# Reading an Interface: A Minibinder on a Bacterial Universal Stress Protein

The target is a universal stress protein from Alteromonadales, possibly one domain of it. The binder is a 77-residue minibinder. Every structure and every outcome below comes from computation; nothing has been measured in a laboratory.

Target sequence: MQKILVPIDFSNGMEKIIQKSMQMAKAFSGSIYLVHIEQPIRDISGRDHGDPVDEMTHDYPHETAKLNALAKRIRNDGIETHAIFIKGVPSLSILEVEQKISAELIVMGTHGHGVVTGILLGGVSQAIIKKSACPVLLIPI

Starting binder: MIKIVAINSDNDEELIEFVRLAIEINEEIKKLGLEDEGEKFVIVAGEPIEPGDEEFTDDEEAIKFLKEVLKELRAMQ

Predicted structure:
Amino acid sequence: MQKILVPIDFSNGMEKIIQKSMQMAKAFSGSIYLVHIEQPIRDISGRDHGDPVDEMTHDYPHETAKLNALAKRIRNDGIETHAIFIKGVPSLSILEVEQKISAELIVMGTHGHGVVTGILLGGVSQAIIKKSACPVLLIPI
Amino acid sequence: MIKIVAINSDNDEELIEFVRLAIEINEEIKKLGLEDEGEKFVIVAGEPIEPGDEEFTDDEEAIKFLKEVLKELRAMQ
Repeated sequence: MQKILVPIDFSNGMEKIIQKSMQMAKAFSGSIYLVHIEQPIRDISGRDHGDPVDEMTHDYPHETAKLNALAKRIRNDGIETHAIFIKGVPSLSILEVEQKISAELIVMGTHGHGVVTGILLGGVSQAIIKKSACPVLLIPI
Repeated sequence: MIKIVAINSDNDEELIEFVRLAIEINEEIKKLGLEDEGEKFVIVAGEPIEPGDEEFTDDEEAIKFLKEVLKELRAMQ
């Protein structure tokens, strides 16, 4: 069974990524692994404006619920789907999941939140292309 | 290592075929233990993203190339 890794950031264009991922999963009789990464705010400066322990233990229940609901929606279309929520650096976390599940395809957008104008790739997409061990399907968004 | 990157195009059937070939090539590379020995290829279906040893702007030519790569890899077994 082909394992398809699908990074999700809930930005504009997510639905296009999902529909294309489902198309690939149906064509290859594959399973979908949705991964959403939240990066703690204090990573940039070594400081945050709240309690550092509370930031590290925050569970992101809204984002987790959204990811689980998306996975259930895809399962209702007959595709085996897993939801993976991670606190960490997006590009590193995606590559770690790729290795852990032995992903055979990554499907991701050309950019996400903080969109760069023009046709330039986002920083996460660039890092995945350089370091991925499997083929990457990019979705223009 | 051979890396294959596809950009979504308007032709769903060609895109599926291209991605299927990319997955099969990667599987054959793993079977042969060639993950670290091959040259890096960036193959773009649709709009180019960055140059590589083999670049294609024609999806049909890209698919033909991947079929030849797959045939060669399978002949090495």

In the starting model, the binder lays its first strand and first helix against the target. In the strand, the backbones of Ile4 and Ala6 bond with those of the target's Val136 and Leu138, and the Lys3 side chain hydrogen-bonds to the backbone of Ser132. In the helix, Leu15, Ile16, Val19 and Ile23 form a greasy face over the target's Met24 and Phe28. At its edges, Asp12 forms a salt bridge with Lys20, Asn26 reaches the backbone of Ala133, and Glu27 sits near the like-charged Glu104. From a loop, Ile49 touches Leu121 and Leu138.

Each step applies one or more mutations to the incumbent, the best design so far. Try to guess each outcome before reading on.

## Step 1: K3M + E27M + E50D

The incumbent is the starting design. Lys3, in the first strand, bonds to the backbone of Ser132. Glu27, on the helix, faces Glu104 with the same charge. Glu50, in a loop, has no steady contact.

Within the binder, the K3M + E27M + E50D change is predicted not to alter its affinity for the target, so the incumbent stays. Met3 and Asp50 have no steady contact, and Met27 only grazes Glu104. Removing the like charge may offset the lost bond at position 3, but the mutations are not separated.

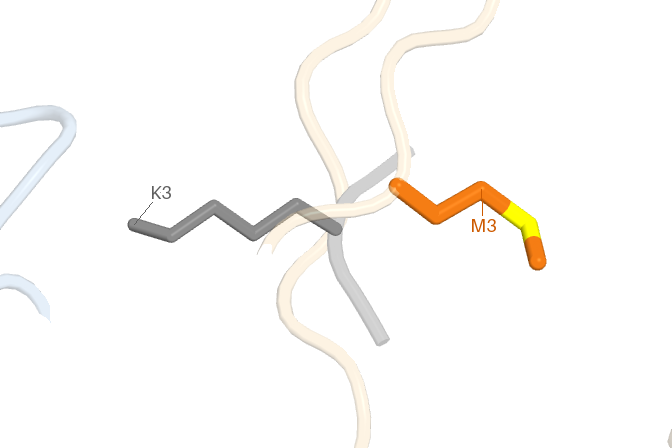
Close-up of K3M with the old binder laid onto the new pose: old side chain gray, new one orange, and no target residue (these would be blue) close enough to be drawn. Here and below, any dashes link polar atoms that lie close in one sampled model; some don't hold up in repeat predictions, and the text doesn't count them.

## Step 2: K3R + N8Y + K40E

Lys3 again starts with its bond to Ser132. Asn8, at the end of the first strand, hydrogen-bonds to Lys20, touches Ile139 and pairs through its backbone with Leu138. Lys40, in the second strand, makes only slight contact with Lys130.

The predicted outcome of K3R + N8Y + K40E for engagement of the target is no change, and the incumbent stays. Arg3 and Tyr8 hold no steady contact, while Glu40 now rests on Ile129 and Lys130 and bonds to the backbone of Lys130. Glutamate's negative charge plausibly suits this lysine, which may compensate for the losses.

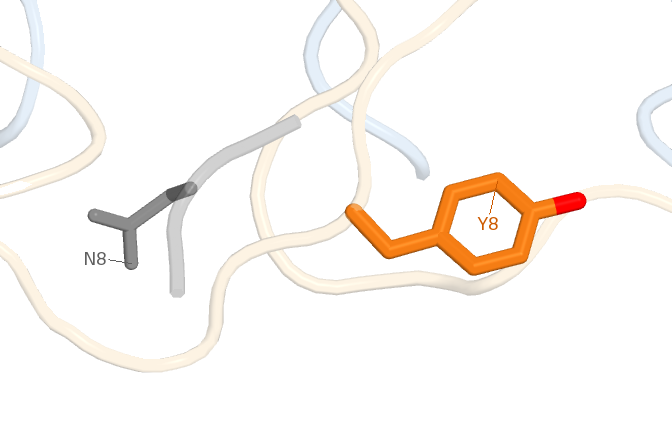
Close-up of N8Y with the old binder laid onto the new pose; no target residue is close enough to be drawn.

## Step 3: K3E

This mutation stands alone. It replaces Lys3, and its bond to the Ser132 backbone, with a residue of opposite charge.

Predicted outcome of K3E: it stabilizes the complex with the target, and the mutant becomes the incumbent. Glu3 itself has no steady contact. Elsewhere, Ile23 reaches Gln2, Lys40 rests on Cys134, and Phe41 pairs through its backbone with Val136. The contacts do not show why a change at position 3 brings these gains.

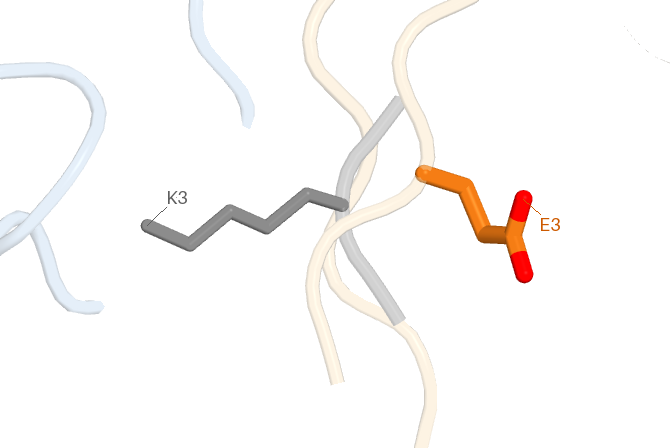
Close-up of K3E with the old binder laid onto the new pose; no target residue is close enough to be drawn.

## Step 4: L15M

Leu15 lies on the helix face, against the target's Lys20 and Met24. Methionine is also nonpolar, but longer and more flexible.

Within the binder, the L15M change is predicted to decrease its affinity for the target by a large margin; the incumbent stays. Met15 retains only a light touch on Met24, and Lys40 loses its contacts with Ser132 and Cys134. The likely reason is that the flexible methionine fills this spot less well than the branched leucine.

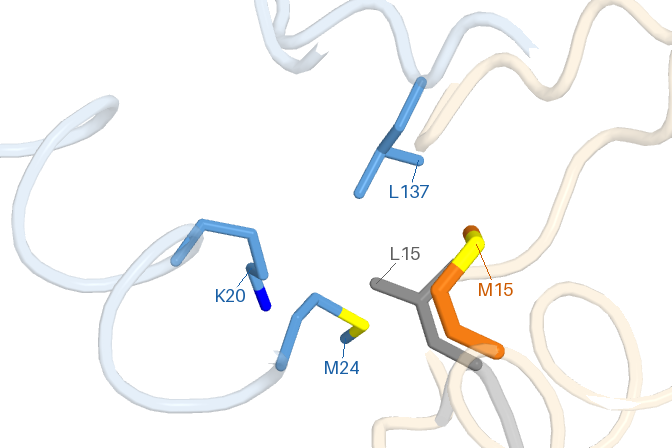
Close-up of L15M, with the target's Lys20, Met24 and Leu137.

## Step 5: V19I + R20L + I23S

All three sit on the helix. Val19 touches Met24, Phe28, Leu105 and Leu137; Arg20 lies on Phe28; Ile23 covers Gln2, Phe28 and Leu105.

The predicted outcome of V19I + R20L + I23S for engagement of the target is a heavy loss, and the incumbent stays. Ile19 gives up Leu137, Leu20 keeps Phe28, and Ser23 is left with a faint touch on Pro135. A small polar serine probably cannot replace isoleucine's greasy contact, though the trial does not isolate it.

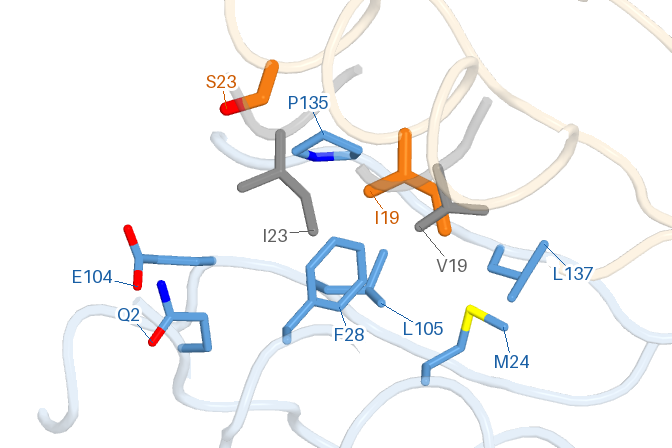
Close-up of V19I and I23S, with the target's Gln2, Met24, Phe28, Glu104, Leu105, Pro135 and Leu137.

## Step 6: I2V + I16T + V44I

Ile2, near the start of the chain, lightly touches Ile129 and Lys130. Ile16, on the helix, covers Gln23, Met24, Ala27 and Phe28. Val44, in the second strand, meets Leu138 and Pro140.

Predicted outcome of I2V + I16T + V44I: it destabilizes the complex with the target, and the incumbent stays. Val2 has no steady contact, Thr16 bonds to Gln23 but keeps only Phe28 of its greasy partners, and Ile44 keeps only Pro140. Threonine's polarity seems a poor match for this nonpolar patch.

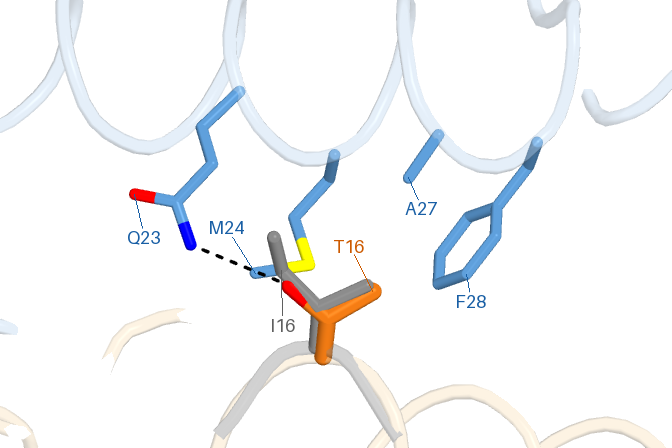
Close-up of I16T, with the target's Gln23, Met24, Ala27 and Phe28.

## Step 7: D12H + I23H + I49F

Asp12, early in the helix, forms a salt bridge with Lys20 and bonds to Gln23. Ile23 covers Gln2, Phe28 and Leu105, and Ile49, in its loop, touches Leu121.

Within the binder, the D12H + I23H + I49F change is predicted to decrease its affinity for the target greatly. The incumbent stays. His12 keeps Gln23 but not the salt bridge, His23 moves to Met1 and Glu104, and Phe49 moves to Ile119. Losing aspartate's negative charge opposite Lys20 is one plausible cost among three changes.

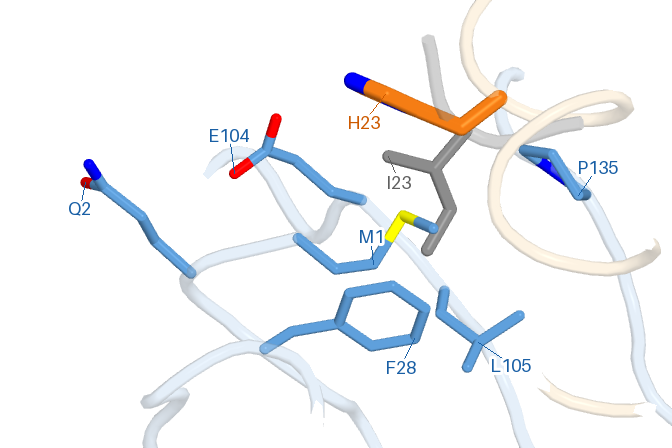
Close-up of I23H, with the target's Met1, Gln2, Phe28, Glu104, Leu105 and Pro135.

## Step 8: I2T + N26F + A45F

Ile2 grazes Ile129 and Lys130. Asn26, on the helix, bonds to the backbone of Ala133 and touches Pro135. Ala45, in the second strand, pairs through its backbone with Leu138.

The predicted outcome of I2T + N26F + A45F for engagement of the target is a loss, and the incumbent stays. Thr2 touches as lightly as before. Phe26 covers Ala133, Cys134 and Pro135 but has no hydrogen bond, while Phe45 keeps the backbone pairing and adds Lys20 and Pro140. Ile16 and Val19 lose contacts, perhaps because the bulky new rings disturb the helix's fit.

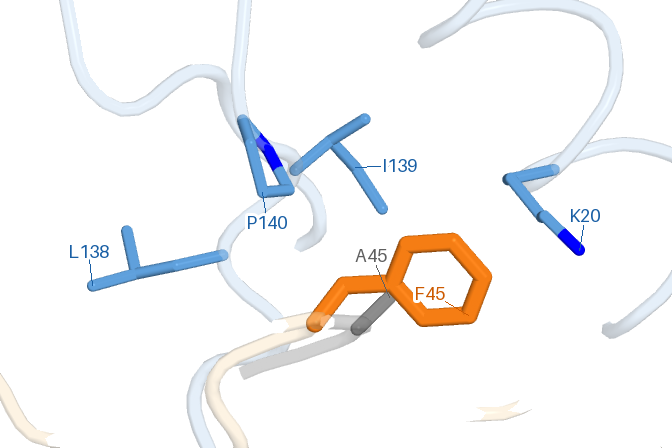
Close-up of A45F, with the target's Lys20, Leu138, Ile139 and Pro140.

## Step 9: I2R + E27R + A45Y

The same light touch at Ile2, the like-charge pairing of Glu27 with Glu104, and the backbone pairing of Ala45 with Leu138 are the starting points.

Predicted outcome of I2R + E27R + A45Y: it stabilizes the complex with the target, and this design becomes the incumbent. Arg2 bonds to the backbone of Ala133, Arg27 forms a salt bridge with Glu104, and Tyr45 lies on Lys16 and Lys20, bonds to Lys20 and keeps its backbone pairing. Opposite charges at position 27 plausibly help, but the three contributions cannot be divided.

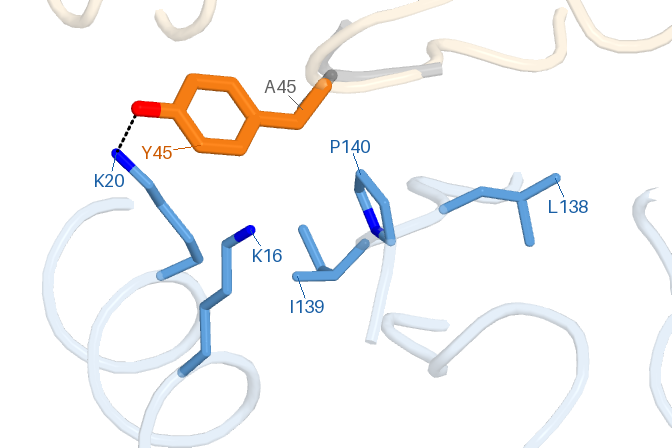
Close-up of A45Y, with the target's Lys16, Lys20, Leu138, Ile139 and Pro140.

## Step 10: I4S

Ile4, in the first strand, rests on the target's Ile129. The mutation is made alone.

Within the binder, the I4S change is predicted to decrease its affinity for the target by a wide margin, so the incumbent stays. Ser4 has no steady contact, Leu15 loses Leu137, and Lys40 loses bonds to Ile128 and Ser132. Serine is probably too small and polar to replace the nonpolar contact with Ile129.

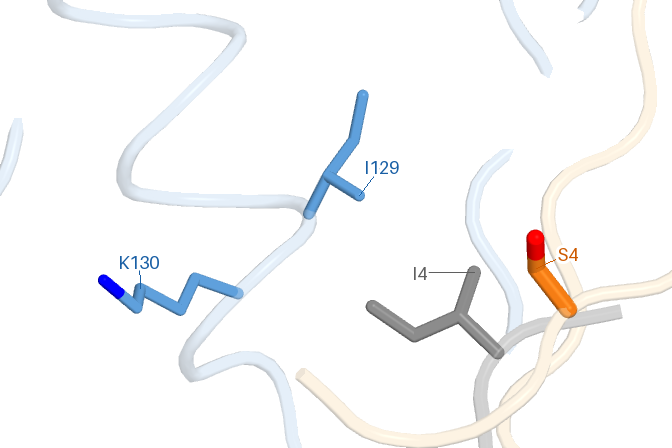
Close-up of I4S, with the target's Ile129 and Lys130.

## Step 11: R2Y + K30E + I49M

Arg2 bonds to the backbone of Ala133. Lys30, late in the helix, grazes Ala103 and Ala133. Ile49 touches Leu121.

The predicted outcome of R2Y + K30E + I49M for engagement of the target is a severe loss; the incumbent stays. Tyr2 has no steady contact, Glu30 grazes only Ala133, and Met49 shifts to Ile119. Tyrosine lacks arginine's charge and reach, which may explain the missing bond, but blame cannot be assigned within the trio.

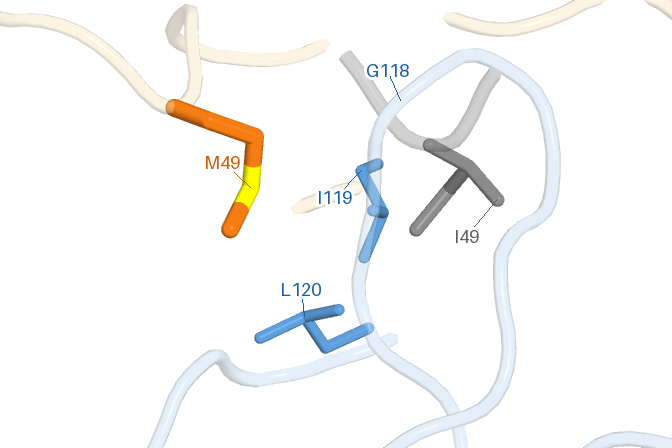
Close-up of I49M with the old binder laid onto the new pose, with the target's Gly118, Ile119 and Leu120.

## Step 12: Y45D

Tyr45 lies on Lys16 and Lys20, hydrogen-bonds to Lys20, and pairs through its backbone with Leu138. Aspartate brings a negative charge toward those lysines, but no ring.

Predicted outcome of Y45D: it strongly destabilizes the complex with the target, and the incumbent stays. Asp45 does form a salt bridge with Lys20 and keeps the backbone pairing, but contact with Lys16 disappears. The tyrosine's broad surface probably matters more here than the added charge.

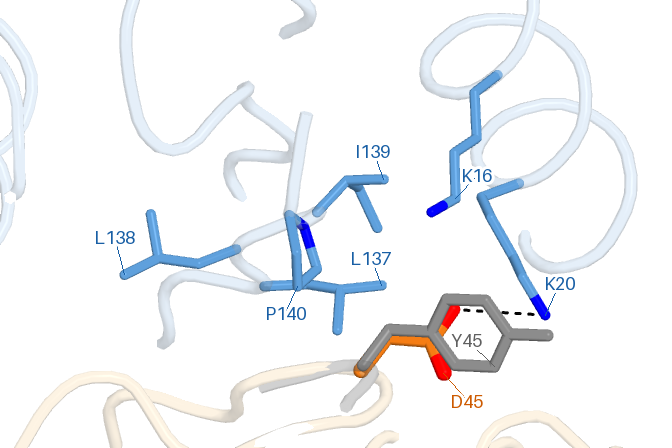
Close-up of Y45D, with the target's Lys16, Lys20, Leu137, Leu138, Ile139 and Pro140.

## Step 13: I16V + I23V + F41L

Ile16 covers Gln23, Met24, Ala27 and Phe28, and Ile23 covers Gln2, Phe28 and Glu104. Phe41, in the second strand, pairs through its backbone with Val136.

Within the binder, the I16V + I23V + F41L change is predicted to decrease its affinity for the target sharply. The incumbent stays. Val16 keeps all its partners and Leu41 its backbone pairing, but Val23 loses Phe28. Valine's shorter side chain is a likely cause of that lost contact, if not of the whole result.

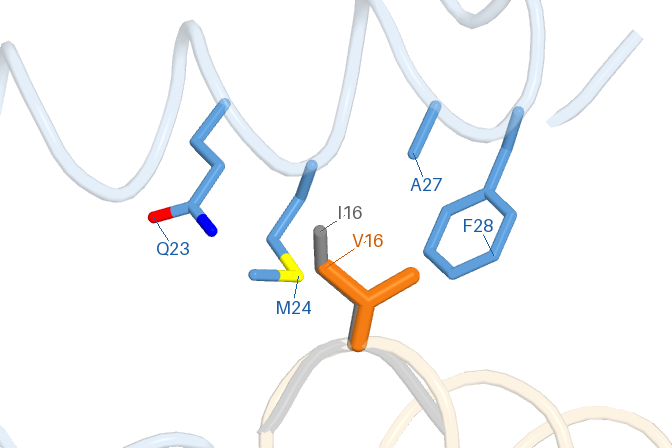
Close-up of I16V, with the target's Gln23, Met24, Ala27 and Phe28.

## Step 14: N26M + I43A + V44Y

Asn26 bonds to the backbone of Ala133 and touches Pro135. In the second strand, Ile43 pairs through its backbone with Val136 and Leu138 while its side chain meets Leu137, and Val44 rests on Leu138.

The predicted outcome of N26M + I43A + V44Y for engagement of the target is a loss, and the incumbent stays. Met26 keeps only Pro135, Ala43 keeps only the backbone pairing, and Tyr44 stays on Leu138. Alanine is probably too small to reach Leu137.

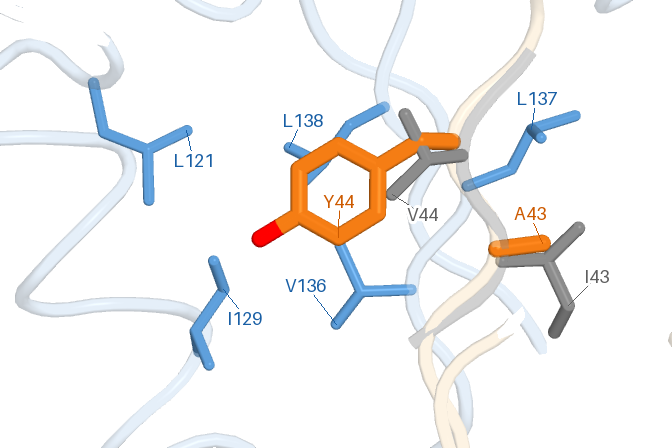
Close-up of I43A and V44Y, with the target's Leu121, Ile129, Val136, Leu137 and Leu138.

## Step 15: F41V + V44M + Y45L

These are three second-strand neighbors: Phe41 pairs with Val136, Val44 rests on Leu138, and Tyr45 holds Lys16, Lys20 and the Leu138 backbone.

Predicted outcome of F41V + V44M + Y45L: it destabilizes the complex with the target, and badly. The incumbent stays. Val41 barely reaches Pro135 and Val136, Met44 keeps Leu138, and Leu45 swaps the lysines for Ile139 and Pro140. Leucine has neither tyrosine's ring nor its hydroxyl, a plausible part of the loss.

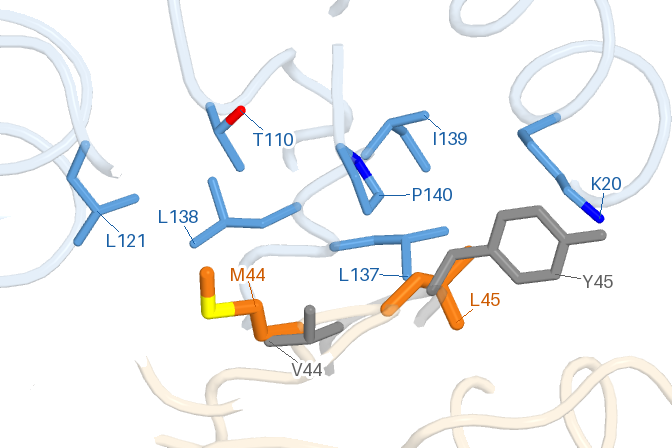
Close-up of Y45L and V44M, with the target's Lys20, Thr110, Leu121, Leu137, Leu138, Ile139 and Pro140.

## Step 16: E3K + E14K + E39Y

Glu3 in the first strand, Glu14 on the helix and Glu39 in the second strand all lack steady contact with the target. E3K restores the starting residue.

Within the binder, the E3K + E14K + E39Y change is predicted to increase its affinity for the target, and the result becomes the incumbent. None of the new residues has a steady contact either. Arg2 now bonds to the backbones of Lys130 and Ser132 instead of Ala133, Lys40 rests on Cys134, and Asp12 loses Gln23. These contacts do not explain how the mutations act.

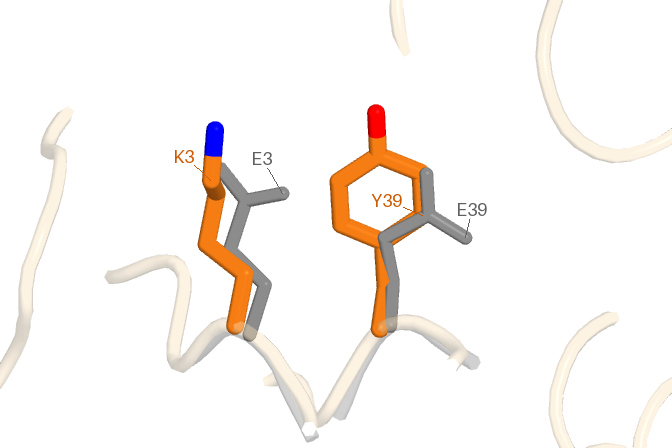
Close-up of E3K and E39Y; no target residue is close enough to be drawn.

## Step 17: R2E + K40Y + I49T

Arg2 bonds to the backbones of Lys130 and Ser132. Lys40 bonds to the backbones of Ile129 and Ser132 and to the Ser132 side chain, and rests on Cys134. Ile49 touches Leu121 and Leu138.

The predicted outcome of R2E + K40Y + I49T for engagement of the target is a large loss, and the incumbent stays. Glu2 has no steady contact, Tyr40 and Thr49 make only glancing ones, and the whole modelled pose shifts. Removing two positive charges that held this edge is a likely contributor.

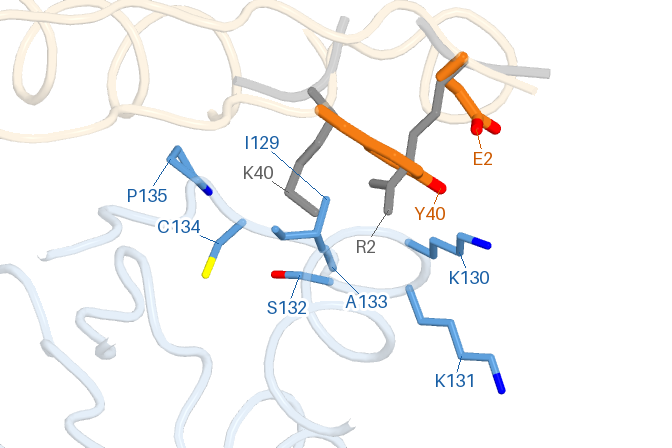
Close-up of K40Y and R2E, with the target's Ile129, Lys130, Lys131, Ser132, Ala133, Cys134 and Pro135.

## The final design

The best design is the incumbent from Step 16. It differs from the start by I2R, E14K, E27R, E39Y and A45Y, with position 3 back to lysine, and is predicted to bind far better than the start.

Final binder: MRKIVAINSDNDEKLIEFVRLAIEINREIKKLGLEDEGYKFVIVYGEPIEPGDEEFTDDEEAIKFLKEVLKELRAMQ

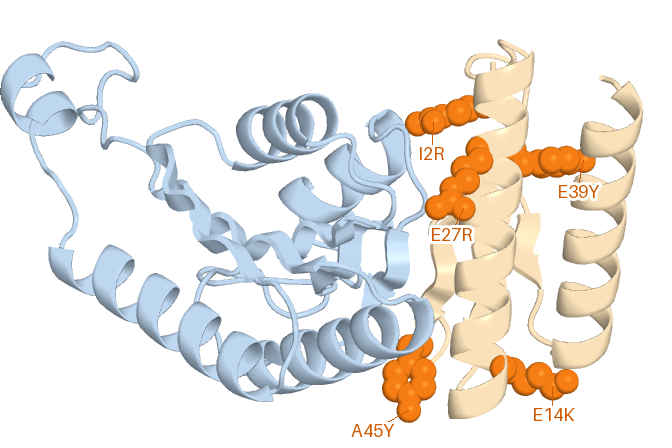
The whole final complex, with the target pale blue, the binder pale orange, and the side chains that differ from the start shown as orange spheres.

## What this target wants from a binder

The predictions favor a greasy helix face over the target's Met24, Phe28 and Leu105. Leucine at 15 has the clearest support, since L15M fails alone. Isoleucine at 16 and 23 outlasts every substitute tried, though always in mixed trials. Isoleucine at 4 is also well supported, because I4S fails alone.

Around that core, the predictions favor matched charges: aspartate at 12 facing Lys20, and arginine at 27 facing Glu104. Arginine at 2 and lysine at 40 suit the exposed backbone around Lys130 and Ser132, although K40E in an earlier background made no difference alongside other changes. Position 3 tolerates several residues, and its effect seems to depend on the background.

In the second strand, tyrosine at 45 is favored for combining a broad ring with a bond to Lys20; aspartate alone in its place is predicted to be much worse. Isoleucine at 43 and valine at 44 are best kept, as is isoleucine at 49 in the loop, with the doubt that comes from grouped mutations.

What to avoid, then, is small or polar side chains on the greasy face, like charges opposite Glu104, and trading tyrosine's surface at 45 for charge alone. Step 16 adds a caution: residues without direct contact can still accompany a predicted gain that the contacts leave unexplained.